User: The target is a RelE/StbE replicon stabilization toxin from Gammaproteobacteria, and the binder is an antibody Fv.

Target sequence: MRDYKLTKQAFKVLKLLVKNDPKVAKKIKNIINNLRNDSITGESLQGYRQFKKIRAGKYRLIYTYQEEILLIAIIEKRETVYQTFAHLAKCTNFLEK

Starting design: VH: EVQLVQSGAEVKKPGESLKISCKGSGYTFTDYQIAWVRQMPGKGLEWMGMIDPLLDIIRYSPSFQGQVTISADKSITTAYLQWSSLKASDTAMYYCARTIAPDNDALAYWGQGTLVTVSS VL: DIVMTQTPLSSPVTLGQPASISCRSSQSLYSSRLGQRLSWLQQRPGQPPRLLIYKGSDRASGVPDRFSGSGAGTDFTLKISRVEAEDVGVYYCMQSFRFPYTFGGGTKVEIK

Structure prediction before any mutation:
């Protein structure tokens, strides 16, 4: 299984989900473990081919691999996930390989 | 105010079971991971494994996979390290440590250690 | 596994003089998304380890400014600008870039 890491944004949302929507939180845990063992794959983000997205109910996970480590970059509601990604993409180093 | 308090020293015989504890206080337990670190007498530090109490994910160093069990009880903010059958080579100091941040696994807070002695 | 190599193994220093400890990793500990995942720990005699430096160069809370970390990628240095009696102990580097996490073999600092 691959090692994994969460960003602060991803952790913060997941913490809220564990309290407020434990079914979605459990789905996200399962998705993370399935990504770690390469049994599932998300869809590539248009314009950002290093990043992929995967659905967890009304939420989206945006993830990438950094030196073969699974990085969960964003967990966010479907309606705002691209807005959140676009904001982080303006930060100088987030999109650098 | 962040504290990790470990259970007391243990003197055991080979083949006995053991469960040692690490109680966290002064912080939200599920916000951080807890690592277990072994130090054999006169030796350096060895990372044994880590528990993420938010996700209930446990990661073991390959050297310790199947040798110990790491667990946590969130209701009493306590992490555990457990052996089903101790060996003399398990004689060591065992530390628990908490990560510095949710997204950084540097080990910022350390328990006082639990000395485990396994001898006939 | 990432191998962490520390030098020297022992560093006897005169009180008030600088000390410098080197740590080399077998793989880079830096990426743009993960940052620098190298930390330094101090273990005084009979005590648990204590975090000094993380992210290669950031001092942990309560650590005196005579401790500084530098380096990037695979080569890292911990410096003590003026060694004090309480600085006696063993210093470890640790990587938290790639599972399994690993420590250097340690450097013993002692007053001569």
């Amino acid at each position: 299984m691959r090692d994994y890491k969460l960003t602060k944004q991803a952790f913060k949302v997941l913490k809220l989900l564990v309290k407020n929507d434990p079914k979605v939180a459990k789905k996200i845990k399962n998705i993370i473990n399935n990504l770690r063992n390469d049994s599932i794959t998300g869809e590539s983000l248009q314009g950002y081919r290093q990043f992929k997205k995967i659905r967890a109910g009304k939420y989206r996970l945006i993830y990438t691999y950094q030196e073969e480590i699974l990085l969960i970059a964003i967990i966010e509601k479907r309606e705002t996930v691209y807005q959140t990604f676009a904001h982080l993409a303006k930060c100088t180093n987030f999109l650098e390989k | 105010e962040v504290q990790l308090v470990q259970s007391g020293a243990e003197v055991k015989k080979p083949g006995e079971s053991l469960k040692i504890s690490c109680k966290g206080s002064g912080y939200t337990f599920t916000d951080y991971q807890i690592a277990w670190v072994r130090q054999m007498p006169g030796k350096g530090l060895e990372w044994m494994g880590m528990i993420d109490p938010l996700l209930d994910i446990i990661r073991y160093s390959p050297s310790f996979q199947g040798q110990v069990t790491i667990s946590a009880d969130k209701s009493i903010t306590t992490a555990y390290l457990q052996w089903s059958s101790l060996k003399a080579s398990d004689t060591a100091m065992y530390y628990c440590a908490r990560t510095i941040a949710p997204d950084n696994d540097a080990l910022a807070y350390w328990g006082q250690g639990t000395l485990v002695t396994v001898s006939s | 596994d990432i191998v962490m190599t520390q030098t020297p193994l022992s560093s006897p220093v005169t009180l008030g003089q600088p000390a410098s400890i080197s740590c080399r990793s077998s793989q880079s500990l830096y990426s743009s998304r993960l940052g620098q995942r190298l930390s330094w720990l101090q273990q005084r005699p009979g005590q648990p380890p204590r975090l000094l430096i993380y992210k290669g160069s950031d001092r942990a809370s309560g650590v005196p400014d005579r401790f500084s970390g530098s380096g990037a990628g695979t080569d890292f240095t911990l410096k003590i600008s003026r060694v004090e009696a309480e600085d006696v102990g063993v210093y470890y580097c640790m990587q938290s870039f790639r599972f399994p996490y690993t420590f250097g073999g340690g450097t013993k600092v002692e007053i001569k």

How does the antibody sit on the toxin?

Advisor: Heavy-chain Leu54 and Leu55 in CDR-H2 cover a patch around target Tyr4, Phe11, Leu14 and Val18, while heavy-chain Asp31 forms a salt bridge with target Lys15. Light-chain CDR-L1 lies against target Lys5, Phe51, Gln66 and Leu71, and CDR-L3 hydrogen-bonds to target Asp3, Lys5 and Glu67. Numbering is sequential along each chain. All structures and outcomes here are computed predictions, with nothing measured.

User: What does light-chain p.Arg33Gln do?

Advisor: This design is predicted to bind better and becomes the parent sequence. Glutamine keeps arginine's hydrogen bonds to target Gln66 and the Phe94 backbone, and trades packing against Phe51 and Thr64 for Phe94. This largely nonpolar site may prefer an uncharged occupant.

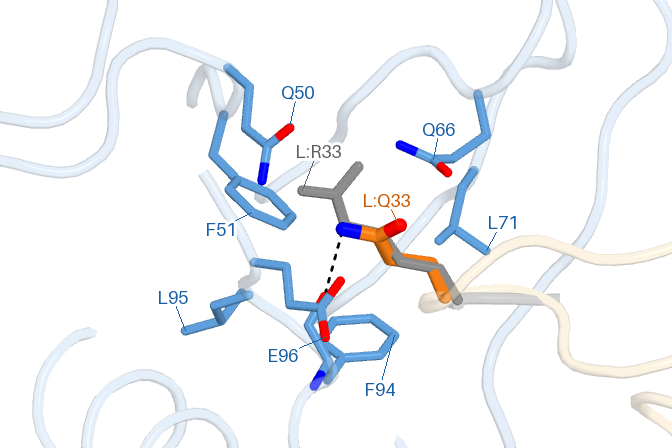
Light-chain p.Arg33Gln, with the old side chain gray, the new one orange, and target residues including Phe51, Gln66 and Phe94 blue. Only one of the repeated predictions is pictured each time, with dashes for its possible hydrogen bonds; the text goes by what most predictions agree on, which may be fewer bonds.

User: What about heavy-chain p.Asp56Tyr, p.Ile57Thr and p.Asp103Asn?

Advisor: Predicted affinity is lower than for the parent sequence. Position 56 loses its backbone hydrogen bond to target Lys29, and Thr57 gains a hydrogen bond to target Tyr4 but leaves Asn33. Position 103 exchanges a salt bridge with target Lys8 for contacts with Leu95. The lost charge pair may matter, though the three effects cannot be separated.

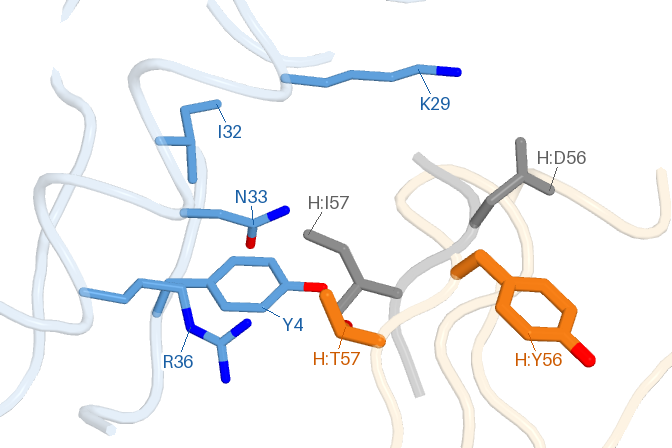
Heavy-chain p.Ile57Thr and p.Asp56Tyr with target Tyr4, Lys29 and Asn33.

User: And heavy-chain p.Pro102Val with light-chain p.Leu34Phe and p.Phe97Val?

Advisor: Together they are expected to hurt. Heavy-chain Val102 still meets target Phe11, and light-chain Phe34 shifts from target Gln66 to Leu71. Light-chain Val97 seems too short to replace the ring that lies against target Glu67 and Ile69. Two CDR-L1 hydrogen bonds also disappear.

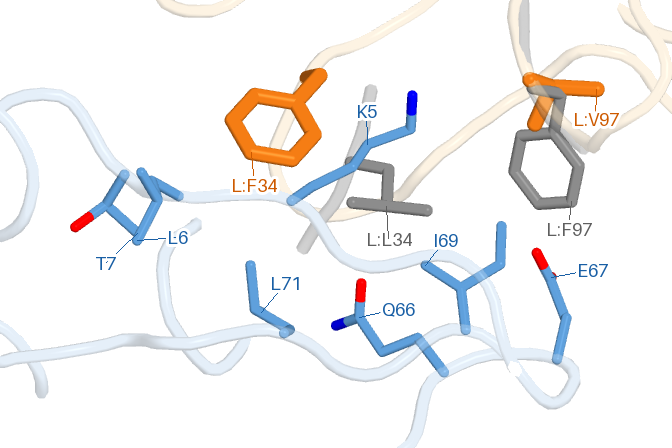
Light-chain p.Leu34Phe and p.Phe97Val with target Lys5, Glu67, Ile69 and Leu71.

User: How does heavy-chain p.Leu55Val fare?

Advisor: It is expected to reduce affinity. Leucine reaches target Tyr4, Leu14, Lys29 and Ile32, whereas valine keeps only Leu14 and Lys29. Both are hydrophobic and the backbone hydrogen bond survives, so side-chain reach probably makes the difference.

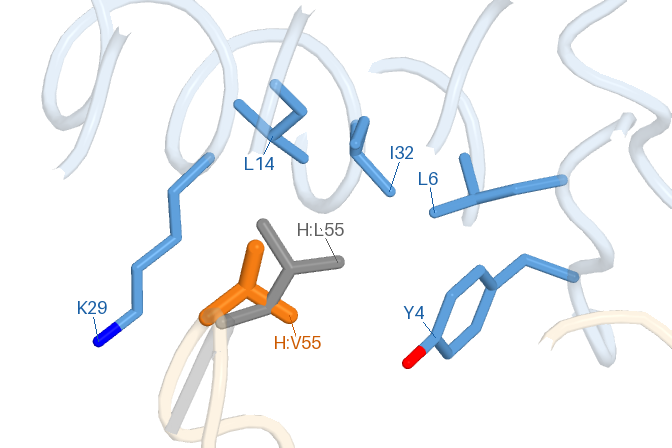
Heavy-chain p.Leu55Val with target Tyr4, Leu14, Lys29 and Ile32.

User: What happens with heavy-chain p.Asp31Ile and p.Pro102Phe?

Advisor: The design is predicted to bind far worse, and it cannot be placed reliably on the target. In the parent sequence, both positions touch target Phe11, and the aspartate pairs with target Lys15. Losing that salt bridge or crowding Phe11 could be responsible.

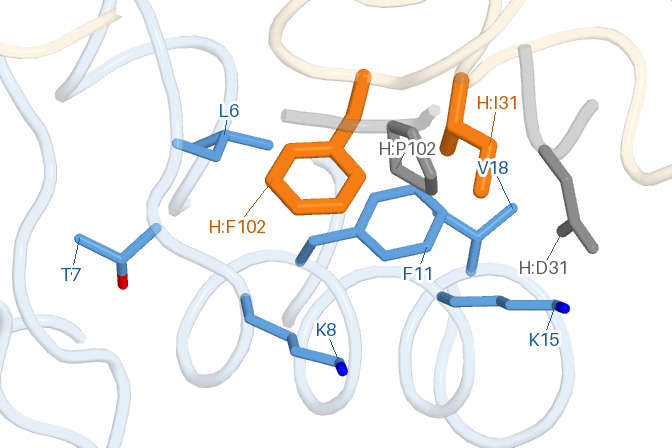
Heavy-chain p.Pro102Phe and p.Asp31Ile with target Lys8, Phe11 and Lys15.

User: How about heavy-chain p.Thr30Tyr and p.Leu54Val?

Advisor: This is expected to be a weaker binder. Threonine only grazes target Phe11, while tyrosine reaches Val18. Valine keeps leucine's contacts with target Phe11 and Leu14 but loses Lys15 and Val18. The added ring may not make up for the shorter side chain.

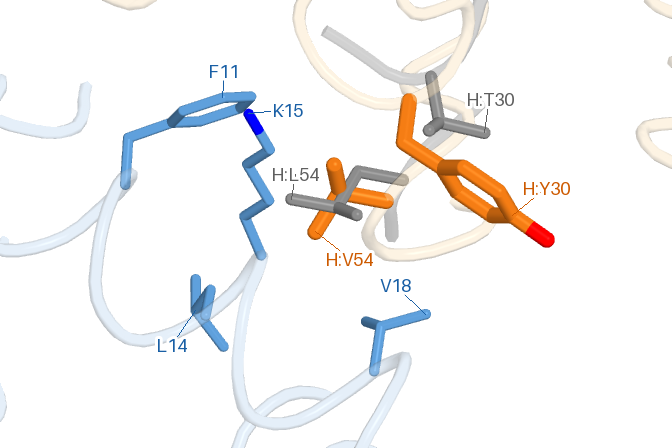
Heavy-chain p.Leu54Val and p.Thr30Tyr with target Phe11, Leu14, Lys15 and Val18.

User: And heavy-chain p.Leu54Met with p.Leu55Ala?

Advisor: Predicted affinity is much lower, with no dependable binding arrangement. The two leucines cover target Tyr4, Phe11, Leu14 and their neighbours. Alanine removes much of that nonpolar bulk, and flexible methionine may fit less snugly than branched leucine.

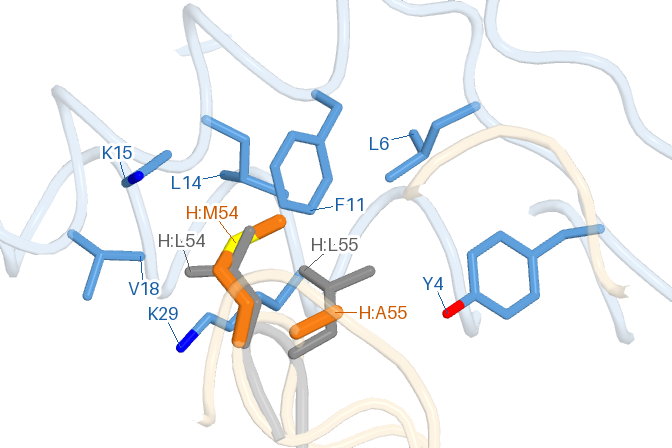
Heavy-chain p.Leu54Met and p.Leu55Ala with target Tyr4, Phe11, Leu14 and Lys29.

User: What does heavy-chain p.Asp105Pro do in CDR-H3?

Advisor: The mutation is expected to hurt. Either residue only brushes target Lys5, so direct contacts do not explain it. Elsewhere, heavy-chain Leu55 loses packing against target Tyr4 and Lys29. Proline's constrained backbone might reshape the loop and shift the fit.

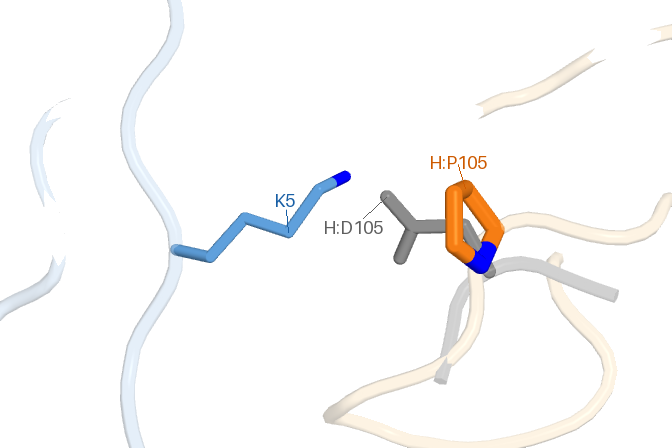
Heavy-chain p.Asp105Pro with target Lys5.

User: What about light-chain p.Ser32Leu?

Advisor: Predicted affinity is about the same, so the parent sequence stays. Leucine rests against target Glu96 just as serine does, and its extra bulk finds no new partner.

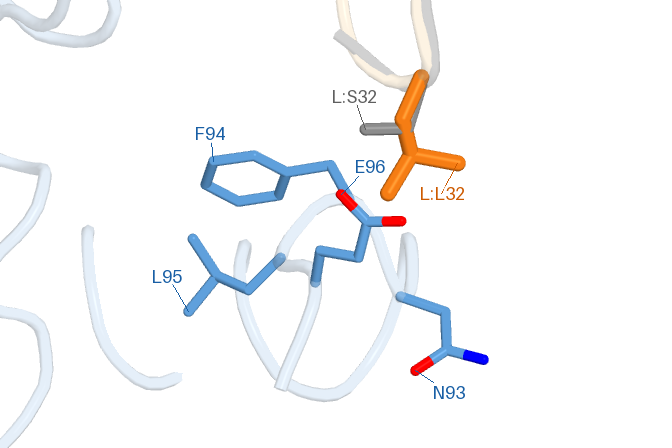
Light-chain p.Ser32Leu with target Phe94, Leu95 and Glu96.

User: And heavy-chain p.Asp31Met and p.Leu54Met with light-chain p.Arg98Lys?

Advisor: This is expected to be a far weaker binder, and its placement is too uncertain to read new contacts. Methionine cannot keep aspartate's salt bridge to target Lys15. The other mutations may disturb leucine's packing around target Phe11 and arginine's hydrogen bond to the target Glu67 backbone. No single mutation can be blamed.

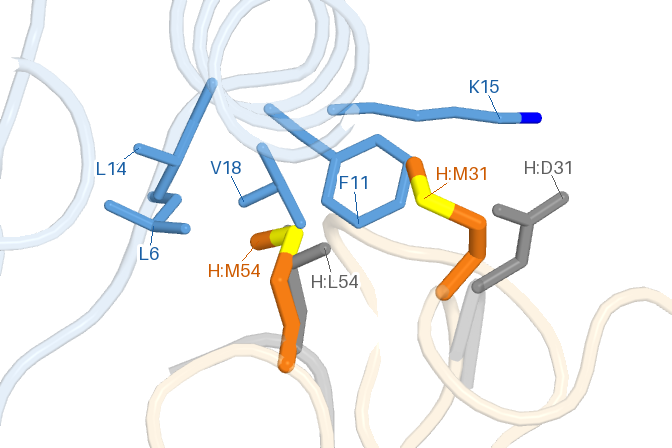
Heavy-chain p.Leu54Met and p.Asp31Met, laid onto the pose of the parent sequence, with target Phe11, Leu14 and Lys15.

User: How do light-chain p.Ser31Phe and p.Ser32Ile fare?

Advisor: The design is predicted to bind far better and becomes the parent sequence. Position 31 gives up a hydrogen bond to target Gln66 and lays a ring against Lys5, Gln66, Ile69 and Leu71. Position 32 leaves target Glu96 and bonds to Gln66 through its own backbone. Light-chain Gln27 also gains a hydrogen bond to target Glu67. Covering the nonpolar strand surface plausibly helps, though neither mutation is seen alone.

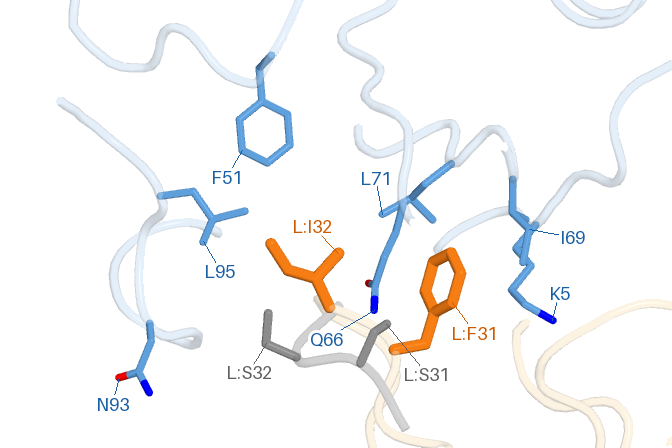
Light-chain p.Ser32Ile and p.Ser31Phe with target Lys5, Gln66, Ile69 and Leu71.

User: What about light-chain p.Gln33Leu and p.Phe99Tyr?

Advisor: They are expected to leave affinity about unchanged and are not carried forward. Leucine loses glutamine's hydrogen bond to target Thr92 but adds packing against Thr7, Phe51, Leu88 and Phe94. Tyrosine meets target Asp3 as phenylalanine does. The gains and losses may cancel.

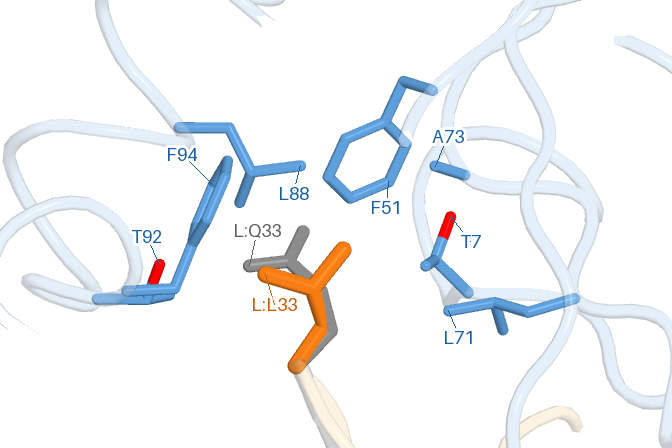
Light-chain p.Gln33Leu with target Phe51, Leu88, Thr92 and Phe94.

User: And light-chain p.Arg98Trp?

Advisor: It is expected to reduce affinity. Arginine holds target Glu67 by a salt bridge and a hydrogen bond to its backbone. Tryptophan lies against target Glu67 and Ile69 but makes neither bond, and light-chain Gln27 loses its link to that glutamate too. This acidic spot appears to favor charged, hydrogen-bonding contact over bulk.

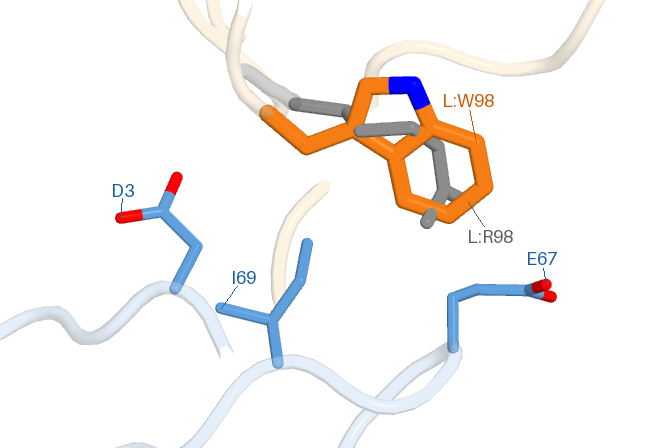
Light-chain p.Arg98Trp with target Asp3, Glu67 and Ile69.

User: What happens with heavy-chain p.Pro102Asp and light-chain p.Leu34Asp?

Advisor: This design is predicted to bind worse. Heavy-chain Asp102 keeps contact with target Phe11, and both it and neighbouring Asp103 gain salt bridges to target Lys8. Light-chain Asp34, however, loses leucine's packing against target Lys5, Thr7 and Leu71. The new charge pairs may not repay that loss.

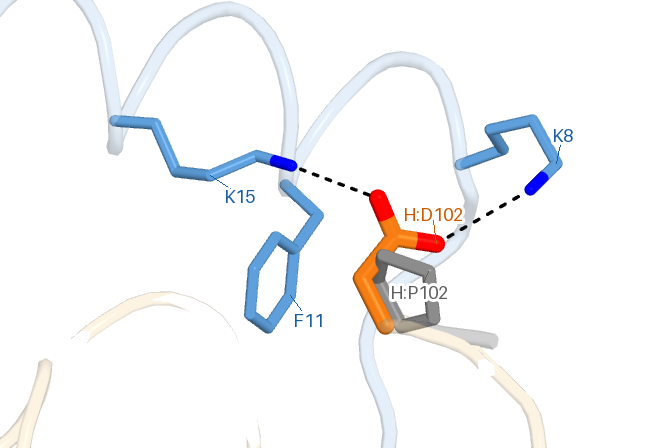
Heavy-chain p.Pro102Asp with target Lys8, Phe11 and Lys15.

User: How about heavy-chain p.Arg59Ser with light-chain p.Ile32Val and p.Gln33Phe?

Advisor: The combination is expected to enhance affinity, and all three enter the parent sequence. Where glutamine meets target Leu71 and Thr92, light-chain Phe33 sits among target Phe51, Ala73, Phe85, Leu88, Ala89, Thr92 and Phe94. Light-chain Val32 keeps the backbone bond to target Gln66 and adds contact with Phe94. Heavy-chain Ser59 loses arginine's salt bridge to target Asp3 and its contact with Tyr4. Filling the hydrophobic pocket may outweigh this, but the credit belongs to the set.

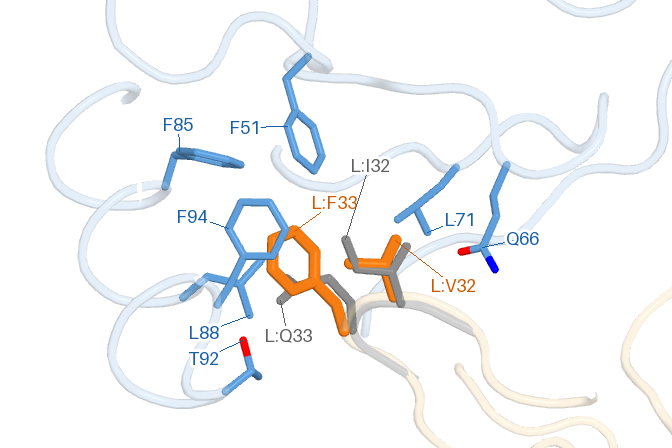
Light-chain p.Gln33Phe and p.Ile32Val with target Phe51, Phe85, Leu88 and Phe94.

User: And light-chain p.Phe31Trp, p.Phe33Trp and p.Arg37Ser?

Advisor: Predicted affinity is lower. Light-chain Trp31 keeps the same partners, while Trp33 gains target Leu71 but loses Ala73 and Ala89. Serine drops arginine's faint contact with target Lys5, which gains bonds to heavy-chain Asp105 and light-chain Tyr101. The larger rings may fit less well, though the contacts do not settle the cause.

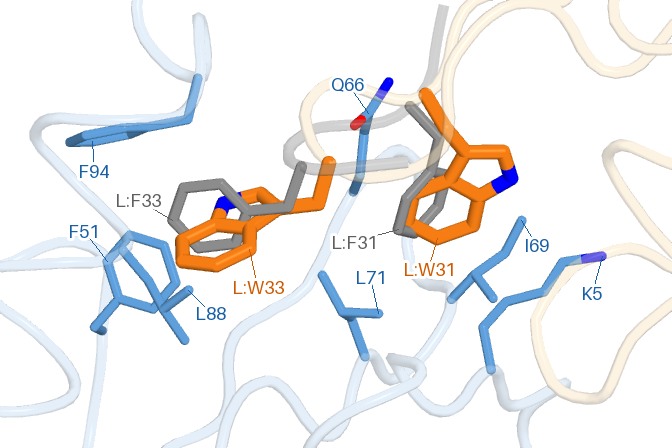
Light-chain p.Phe33Trp and p.Phe31Trp with target Phe51, Ile69, Leu71 and Phe94.

User: What does heavy-chain p.Thr30Ser do?

Advisor: The design is predicted to bind about as well as the parent sequence, which is kept. Both residues only skim target Phe11, so threonine's methyl group seems to contribute little.

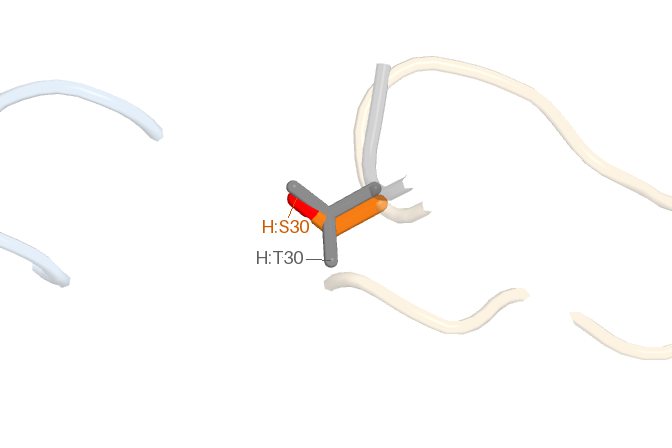
Heavy-chain p.Thr30Ser, with no target residue near enough to be drawn.

User: Which design is best overall?

Advisor: It carries heavy-chain p.Arg59Ser and light-chain p.Ser31Phe, p.Ser32Val and p.Arg33Phe relative to the start. It is predicted to bind far better than the starting design, and its interface is modelled with confidence.

Its sequence: VH: EVQLVQSGAEVKKPGESLKISCKGSGYTFTDYQIAWVRQMPGKGLEWMGMIDPLLDIISYSPSFQGQVTISADKSITTAYLQWSSLKASDTAMYYCARTIAPDNDALAYWGQGTLVTVSS VL: DIVMTQTPLSSPVTLGQPASISCRSSQSLYFVFLGQRLSWLQQRPGQPPRLLIYKGSDRASGVPDRFSGSGAGTDFTLKISRVEAEDVGVYYCMQSFRFPYTFGGGTKVEIK

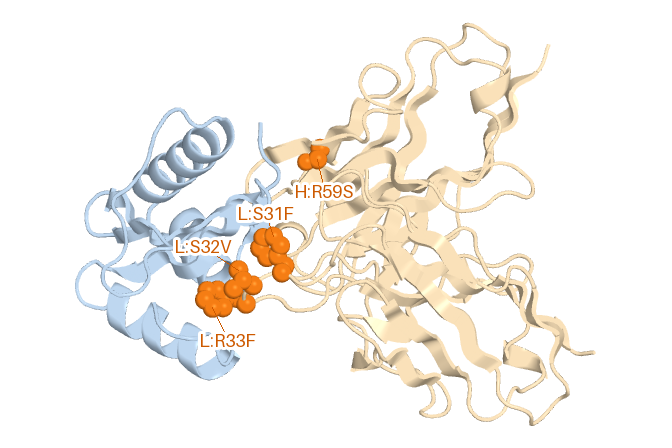
The whole final complex, with the target pale blue, the binder pale orange and side chains that differ from the start as orange spheres.

User: What does this target want from a binder?

Advisor: The predictions favor well-fitted hydrophobic side chains on two surfaces. In light-chain CDR-L1, that means phenylalanine at 31 over target Ile69 and Leu71, phenylalanine at 33 in the pocket lined by target Phe51, Phe85, Leu88 and Phe94, and leucine at 34. These preferences are inferred from combined mutations. In heavy-chain CDR-H2, it means leucines at 54 and 55 against the patch around target Leu14, with the clearest evidence at 55.

Beside these surfaces, the predictions favor complementary charges: light-chain Arg98 for target Glu67 and, less directly, heavy-chain Asp31 for target Lys15. Heavy-chain position 30 tolerates serine, and light-chain position 32 appears permissive.

They argue against shortening the heavy-chain leucines, removing those two charges or placing proline at heavy-chain 105. Combinations that replace heavy-chain Pro102, shrink light-chain Phe97, put aspartate at light-chain 34 or enlarge both CDR-L1 phenylalanines to tryptophan are also expected to hurt.